Designing a minibinder for xanthine phosphoribosyltransferase

The surface of xanthine phosphoribosyltransferase that this binder covered was built from neighboring helices, several strands and the loops between them. It offered a mixture of aromatic, aliphatic, polar and charged side chains. All structures and effects described here are predictions from a model, and none has been checked by experiment.

The target sequence was: MKALQEKILREGSVSGNDILKVDSFLNHQIDVAFLNEIGREFKERFKGEKVDKIFTIEASGIAIASIVSQYFDNAPVVFAKKSESKNLDKDVYETNVYSFTKAREYSVKVSKKYINKGENILIVDDFLANGRAALGLKDLIEQAEANLVGVGIVIEKGFQAGGALLKANDVRLESLAVVESIDNGTVKFR

The helical, 63-residue binder started as: MMTEKEEAVFPYAKEFLKSLNEKKGGYSEEEKEEIARKLVEAKKEYGLTYNEMNRLIDRRYFQ

Computed backbone of the complex, before any changes:
């Protein structure tokens, strides 16, 4: 998506050698008009697919998934919760995910009430990095005996594991921007 | 302590990690995809879950 690449170059910033920040439109301030463009793009990429539910992980994916849902017939949005979240139900699908940022394992959970057998589920998230969260959500969908339609990602870090792992697991991956490298504060797309 | 299944898959996990840790120009995108596919095929052949496979590709669990 060329419009997304241009917006990243205009409004994004790089911290250190490898941290892309898109706080102005995606991760702190939400550019709602632009997220509607993102939603239309995901609808076009997944056209012809039946999507009963959109699935994401707390917190940053929720706003994106909610706007994207409007382009999938207002499909309900469900988000998985992390082990550090309070007030989780006991009747959950659960998996463990390693966080490289926090250097520890954490649990990812969703109530069994909201992921049902045979549902066609689209995963949506803001970033794809090492793919642990996305594979965790895939595992939850499989435990529920639901169908994974695919994974829609706003920004993929193409220099990390996530894209390769998802494709190797026969997951349909649609990344709207794929960052090939970040060199001396310069973002290069694939 | 790794199980027999984990020990059988571990060499594929190491090669996958190596393909990601190499600097640009060390592995083509086609090579990285093939190495990842071999890992997933090994996971299926030996009956690992996604969680077990993910633990193998995280060196901190298997010092």
């Amino acid at each position: 998506m060329k419009a997304l690449q241009e917006k990243i170059l205009r409004e994004g910033s790089v911290s250190g050698n490898d941290i892309l920040k898109v706080d102005s439109f995606l991760n702190h301030q939400i550019d709602v008009a632009f997220l509607n463009e993102i939603g239309r793009e995901f609808k076009e990429r997944f056209k012809g697919e039946k999507v009963d539910k959109i699935f994401t992980i707390e917190a940053s994916g929720i706003a994106i998934a909610s706007i994207v849902s409007q382009y999938f017939d207002n499909a309900p949005v469900v988000f998985a919760k992390k082990s550090e979240s309070k007030n989780l139900d006991k009747d959950v699908y659960e998996t463990n995910v390693y966080s490289f940022t926090k250097a520890r394992e954490y649990s990812v959970k969703v109530s069994k009430k909201y992921i049902n057998k045979g549902e066609n589920i689209l995963i949506v998230d803001d970033f794809l990095a090492n793919g642990r969260a996305a594979l965790g959500l895939k595992d939850l969908i499989e435990q529920a005996e639901a169908n994974l339609v695919g994974v829609g990602i706003v920004i993929e870090k193409g220099f990390q594991a996530g894209g390769a792992l998802l494709k190797a697991n026969d997951v349909r991956l649609e990344s709207l921007a794929v960052v090939e490298s970040i060199d001396n504060g310069t973002v290069k797309f694939r | 302590m790794m199980t027999e299944k984990e020990e059988a898959v571990f060499p594929y996990a190491k090669e996958f990690l190596k393909s990601l840790n190499e600097k640009k120009g060390g592995y083509s995108e086609e090579e990285k995809e093939e190495i990842a596919r071999k890992l997933v095929e090994a996971k299926k052949e030996y009956g690992l879950t996604y969680n077990e496979m993910n633990r193998l590709i995280d060196r901190r669990y298997f010092q």

Each trial made substitutions in the best binder so far, called the parent sequence, and was compared with it.

The first trial made Y50D in the binder's third helix, and predicted binding was essentially unchanged. The model could not place the binder reliably with either the aromatic ring or the small acid, so there were no contacts to interpret. The starting design remained the parent sequence.

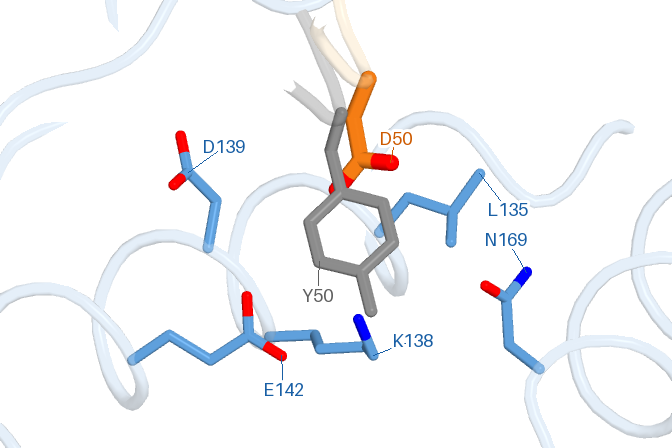
Y50D near target Leu135, Lys138 and Asn169, with the old side chain in gray, the new one in orange and target residues in blue. The close-ups each come from a single predicted structure, whose polar contacts are dashed; the text counts only contacts that most of the models share.

The second trial, N54Y in the same helix, was strongly favored by the calculation. The binder now had a well-defined position, with Tyr54 lying against target Phe100, Asn130, Arg132, Leu135 and Leu165 and hydrogen bonding to the backbone of Asn130. A broad ring can cover these hydrophobic side chains and the stem of an arginine as a short, polar asparagine cannot, which probably anchored the complex. N54Y was carried forward.

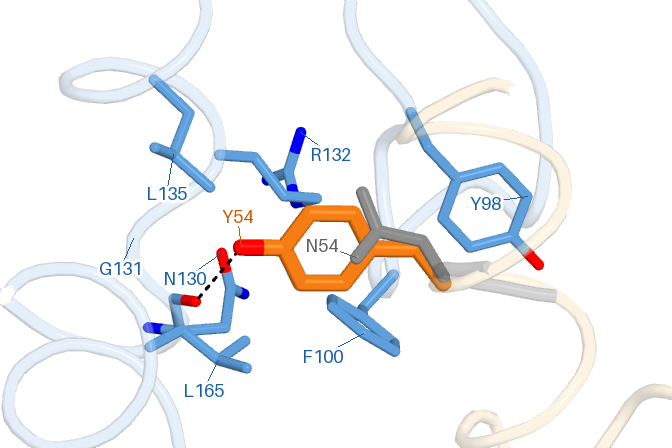
N54Y among target Phe100, Asn130, Arg132, Leu135 and Leu165, with the old binder laid onto the new pose.

Trial 3 combined N51I and Y54D, and predicted binding became far weaker. In the parent sequence, binder Asn51 had hydrogen bonded to target Glu105 and to the backbone of Asn96 and Tyr98. An isoleucine side chain cannot make such bonds, and aspartate cannot replace the broad face of Tyr54. Either loss might explain why the binder no longer docked reliably, and both substitutions were dropped.

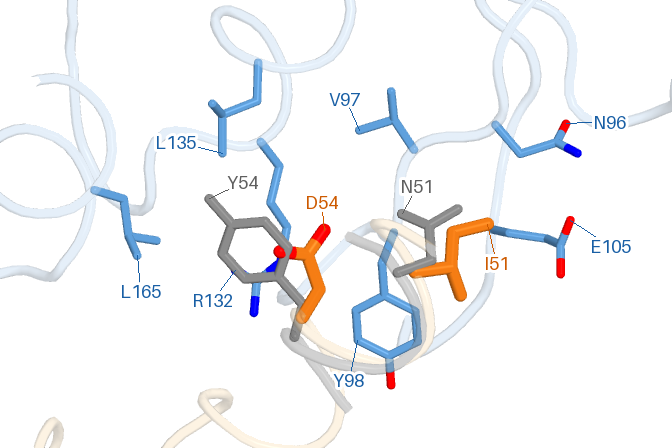
Y54D and N51I with target Asn96, Tyr98, Glu105, Arg132 and Leu135.

With F16W and M53K, in trial 4, the binder was predicted to bind much more weakly. Its Phe16, in the first helix, had rested on target Ala161, Ala164 and Leu165, while its Met53 met Leu165 from the third helix. Tryptophan may have been too bulky, or lysine too polar beside the leucine. No dependable placement survived, and the pair was discarded.

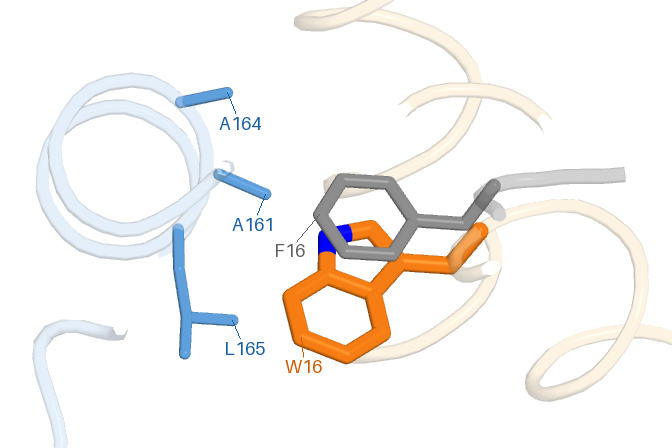
F16W beside target Ala161, Ala164 and Leu165.

Trial 5 introduced K24Y and E33I, and predicted binding was stronger. Binder position 24, in a loop, made no lasting contact before or after. In the second helix, Glu33 gave up a salt bridge with target Lys167, and Ile33 leaned on that lysine instead, presumably on its hydrocarbon stem. Meanwhile, binder Lys32 approached the similarly charged target Arg190, and binder Val40 lost its packing on target Ala168. These contacts did not readily explain the gain, and neither substitution was tried alone. Both entered the parent sequence.

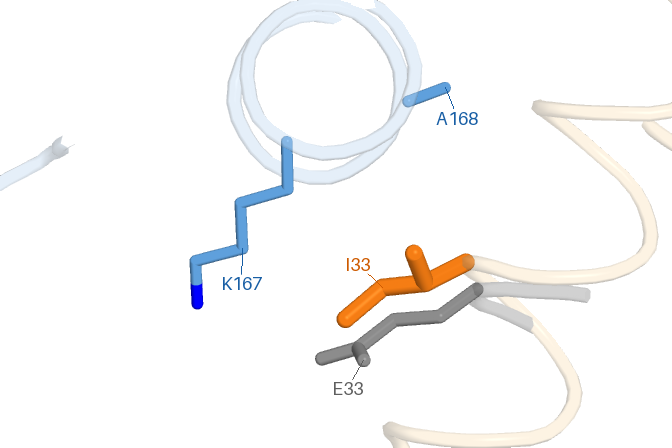
E33I beside target Lys167 and Ala168.

Y54E, made alone in trial 6, was heavily disfavored by the calculation. Glu54 still touched target Phe100 and Arg132 but lost Asn130 and both leucines. Binder Asn51 and Asp58 also lost their hydrogen bonds to target Asn96 and Tyr98, respectively, although binder Arg59 gained one to the backbone of target Phe159. An acid might seem a natural partner for Arg132, but covering the nonpolar surface around it appeared to matter more. Tyr54 stayed.

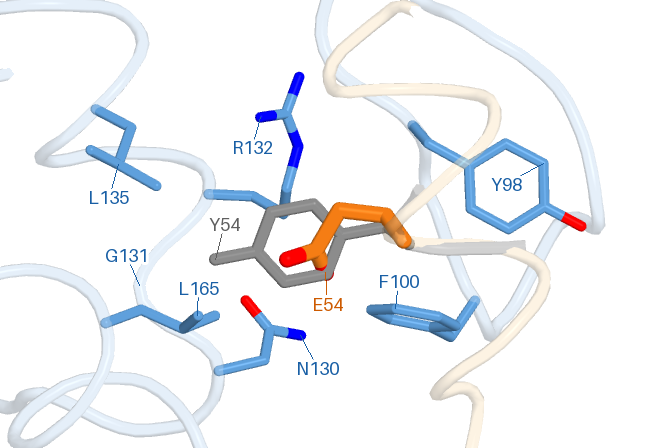
Y54E among target Phe100, Asn130, Arg132, Leu135 and Leu165.

In trial 7, F16M gave weaker predicted binding. Met16 reached target Ala161 but not Ala164 or Leu165, which the phenyl ring had also covered. New packing of binder Leu20 on target Phe159, and of binder Ala36 on target Leu165, did not make up the difference. Because methionine is also hydrophobic, the result suggested that the ring's flat, rigid shape mattered. Phe16 was retained.

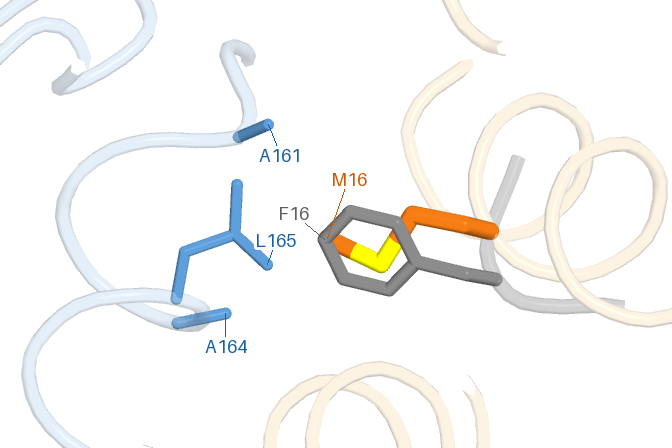
F16M beside target Ala161, Ala164 and Leu165.

Trial 8 paired R37A with L39M in the second helix, and the binder was predicted to bind far more weakly. Its Arg37 had lain against target Ala168, which the short Ala37 only grazed. Position 39 made marginal contact with target Leu165 as either leucine or methionine. Lost packing may have contributed, as might a disturbance within the binder, but so small a change in contacts hardly explained so large a drop. Neither substitution was kept.

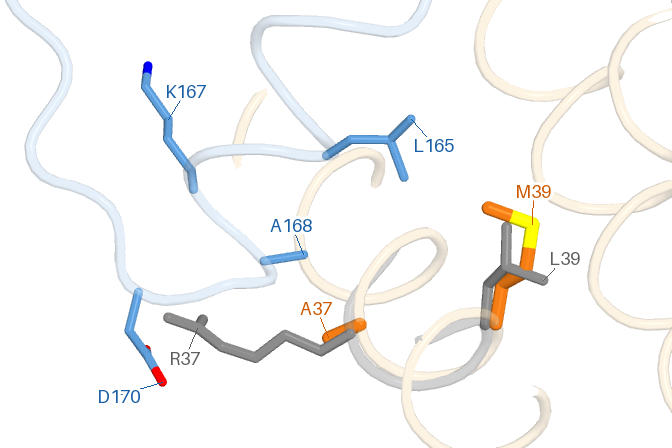
R37A and L39M near target Leu165, Lys167 and Ala168.

D58F, in trial 9, left predicted binding about where it had been. In the loop after the binder's third helix, Asp58 had hydrogen bonded to target Tyr98 and touched Phe100. Phe58 gave up that bond and lay against target Phe100 and Asn130, while binder Asn51 lost its packing on target Glu105. The new packing seemed roughly to offset the losses, and the parent sequence kept Asp58.

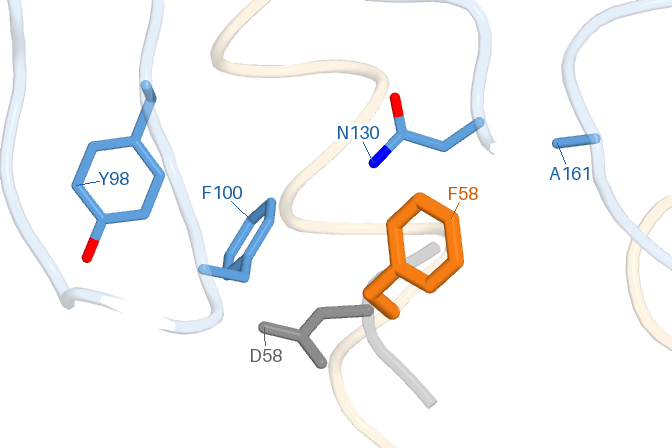
D58F near target Tyr98, Phe100 and Asn130.

Trial 10 made N51Y and Y54R, a pair the calculation disfavored by a wide margin. Binder Tyr51 still hydrogen bonded to target Glu105 but lacked the asparagine's bonds to the strand backbone. Binder Arg54 kept the backbone bond to target Asn130, yet lost Phe100 and both leucines and brought a positive charge close to Arg132. Nearby, binder Tyr50, Met53 and Arg55 lost contacts with target Asn169, Leu165 and Tyr98, respectively. The whole helix seemed less well seated, though the cause could not be pinned on one substitution. Both were dropped.

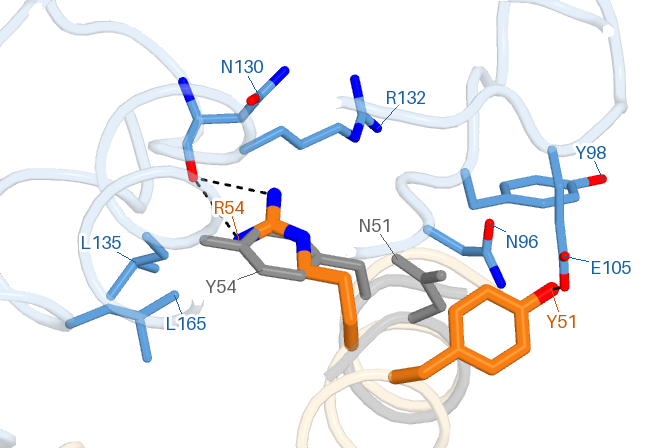
Y54R and N51Y with target Asn96, Tyr98, Glu105, Asn130 and Arg132.

Predicted binding was also far weaker in trial 11, which joined F16Y with A36L, and the model found no convincing arrangement of the complex. Binder Phe16 and Ala36 had both touched target Ala164. Adding a hydroxyl to one and a branched side chain to the other may have crowded this close approach between helices. The parent sequence was left as it was.

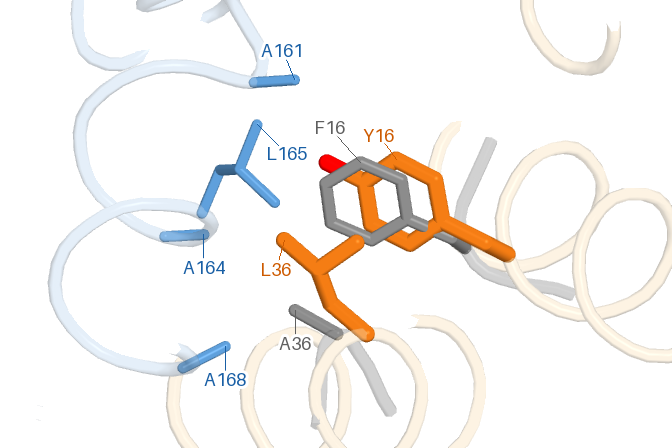
A36L and F16Y beside target Ala161, Ala164, Leu165 and Ala168.

Trial 12 combined E22K with Y50D, and this binder was predicted to bind more tightly. Its loop residue Glu22 had lacked a steady partner, whereas Lys22 formed a salt bridge with target Asp183. Binder Tyr50 had packed on target Leu135 and hydrogen bonded to Asn169, while Asp50 merely brushed Arg132. The new charge pair was a plausible source of the gain, but E22K was never tried alone, and the earlier Y50D trial, in a binder with no settled position, said little about its role here. Both were carried forward.

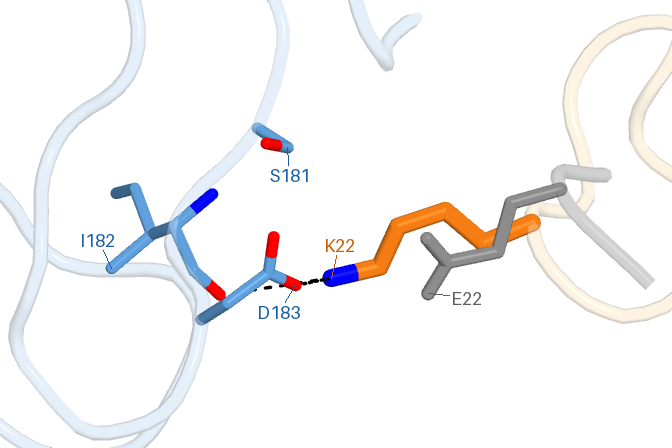
E22K near target Ser181, Ile182 and Asp183.

F16R and I57W came together in trial 13 and were sharply disfavored by the calculation, leaving the binder's placement uncertain. Arginine put a charge where binder Phe16 had covered nonpolar target residues, and tryptophan added bulk where binder Ile57 had rested on target Phe100. Either could have disrupted the fit, and neither was adopted.

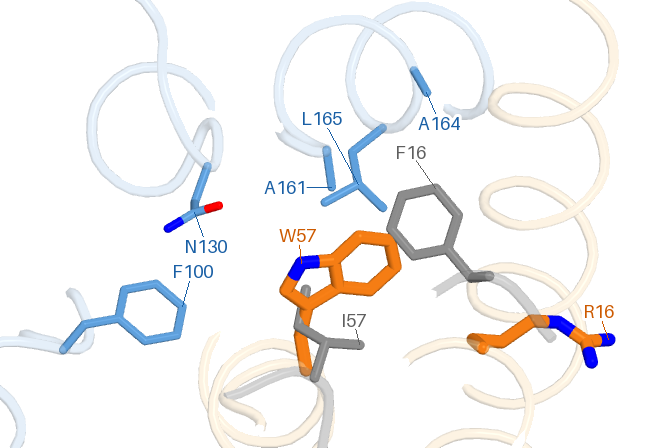
I57W and F16R near target Phe100, Ala161, Ala164 and Leu165.

In trial 14, V40T with Y54I produced much weaker predicted binding. Binder Val40 had packed against target Asn169, whereas the more polar Thr40 only skimmed it and Ala168. Tyr54 had by now extended its contacts to target Tyr98 and the backbone of Arg132, but Ile54 kept only some packing on Arg132. Binder Asn51 lost a hydrogen bond to that arginine, and binder Ile57 lost target Phe100. Isoleucine seemed too short to replace the ring, although V40T may have shared in the drop. The pair was discarded.

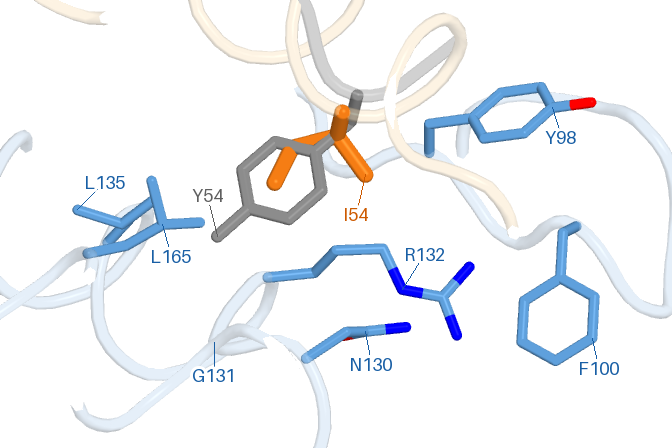
Y54I among target Tyr98, Phe100, Arg132, Leu135 and Leu165.

Trial 15 made D50E and Y54F, with little change in predicted binding. Binder Glu50 remained peripheral, just reaching target Arg132 and Leu135. Phe54 lost the tyrosine's backbone hydrogen bonds but preserved its packing partners and added target Gly131. This suggested that the ring mattered more than the hydroxyl, provided D50E was not masking a loss. The parent sequence was not replaced.

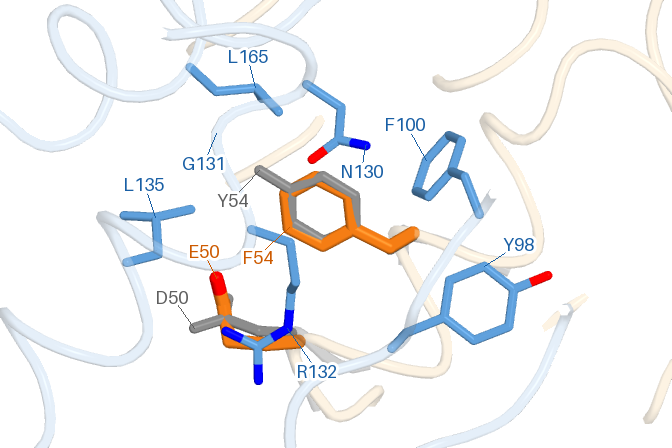
Y54F and D50E with target Tyr98, Phe100, Gly131, Arg132 and Leu135.

The best design was therefore that of trial 12, carrying E22K, K24Y, E33I, Y50D and N54Y. It had a confidently modelled interface and was predicted to bind far more tightly than the starting design.

Its sequence was: MMTEKEEAVFPYAKEFLKSLNKKYGGYSEEEKIEIARKLVEAKKEYGLTDNEMYRLIDRRYFQ

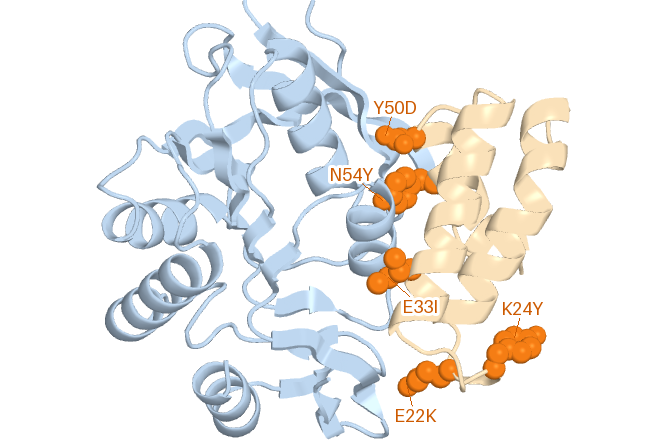
The final complex, with the target in pale blue, the binder in pale orange and side chains that differ from the start as orange spheres.

Above all, the predictions favored an aromatic ring at binder position 54, spanning target Tyr98, Phe100, Asn130, Arg132, Leu135 and Leu165. Tyrosine served, and phenylalanine appeared comparable, whereas every variant with a charged or aliphatic residue there fared much worse. They also favored phenylalanine at binder position 16, over target Ala161, Ala164 and Leu165. Methionine was a poorer fit, and tryptophan, tyrosine and arginine all appeared in strongly disfavored pairs.

The evidence for the surrounding positions came mostly from paired substitutions and was less certain. It favored keeping binder Asn51 for hydrogen bonds to the target's strand backbone, Met53 and Ile57 for nonpolar packing, and a small Ala36, a long Arg37 and Val40 along the target helix bearing Ala164, Ala168 and Asn169. At the edges, binder Lys22 opposite target Asp183 and binder Ile33 against target Lys167 accompanied predicted gains, while position 58 accepted either an acid or a ring. The calculations argued against placing charge on the central nonpolar surface, shrinking the side chains that covered it, or adding bulk where the helices already lay close.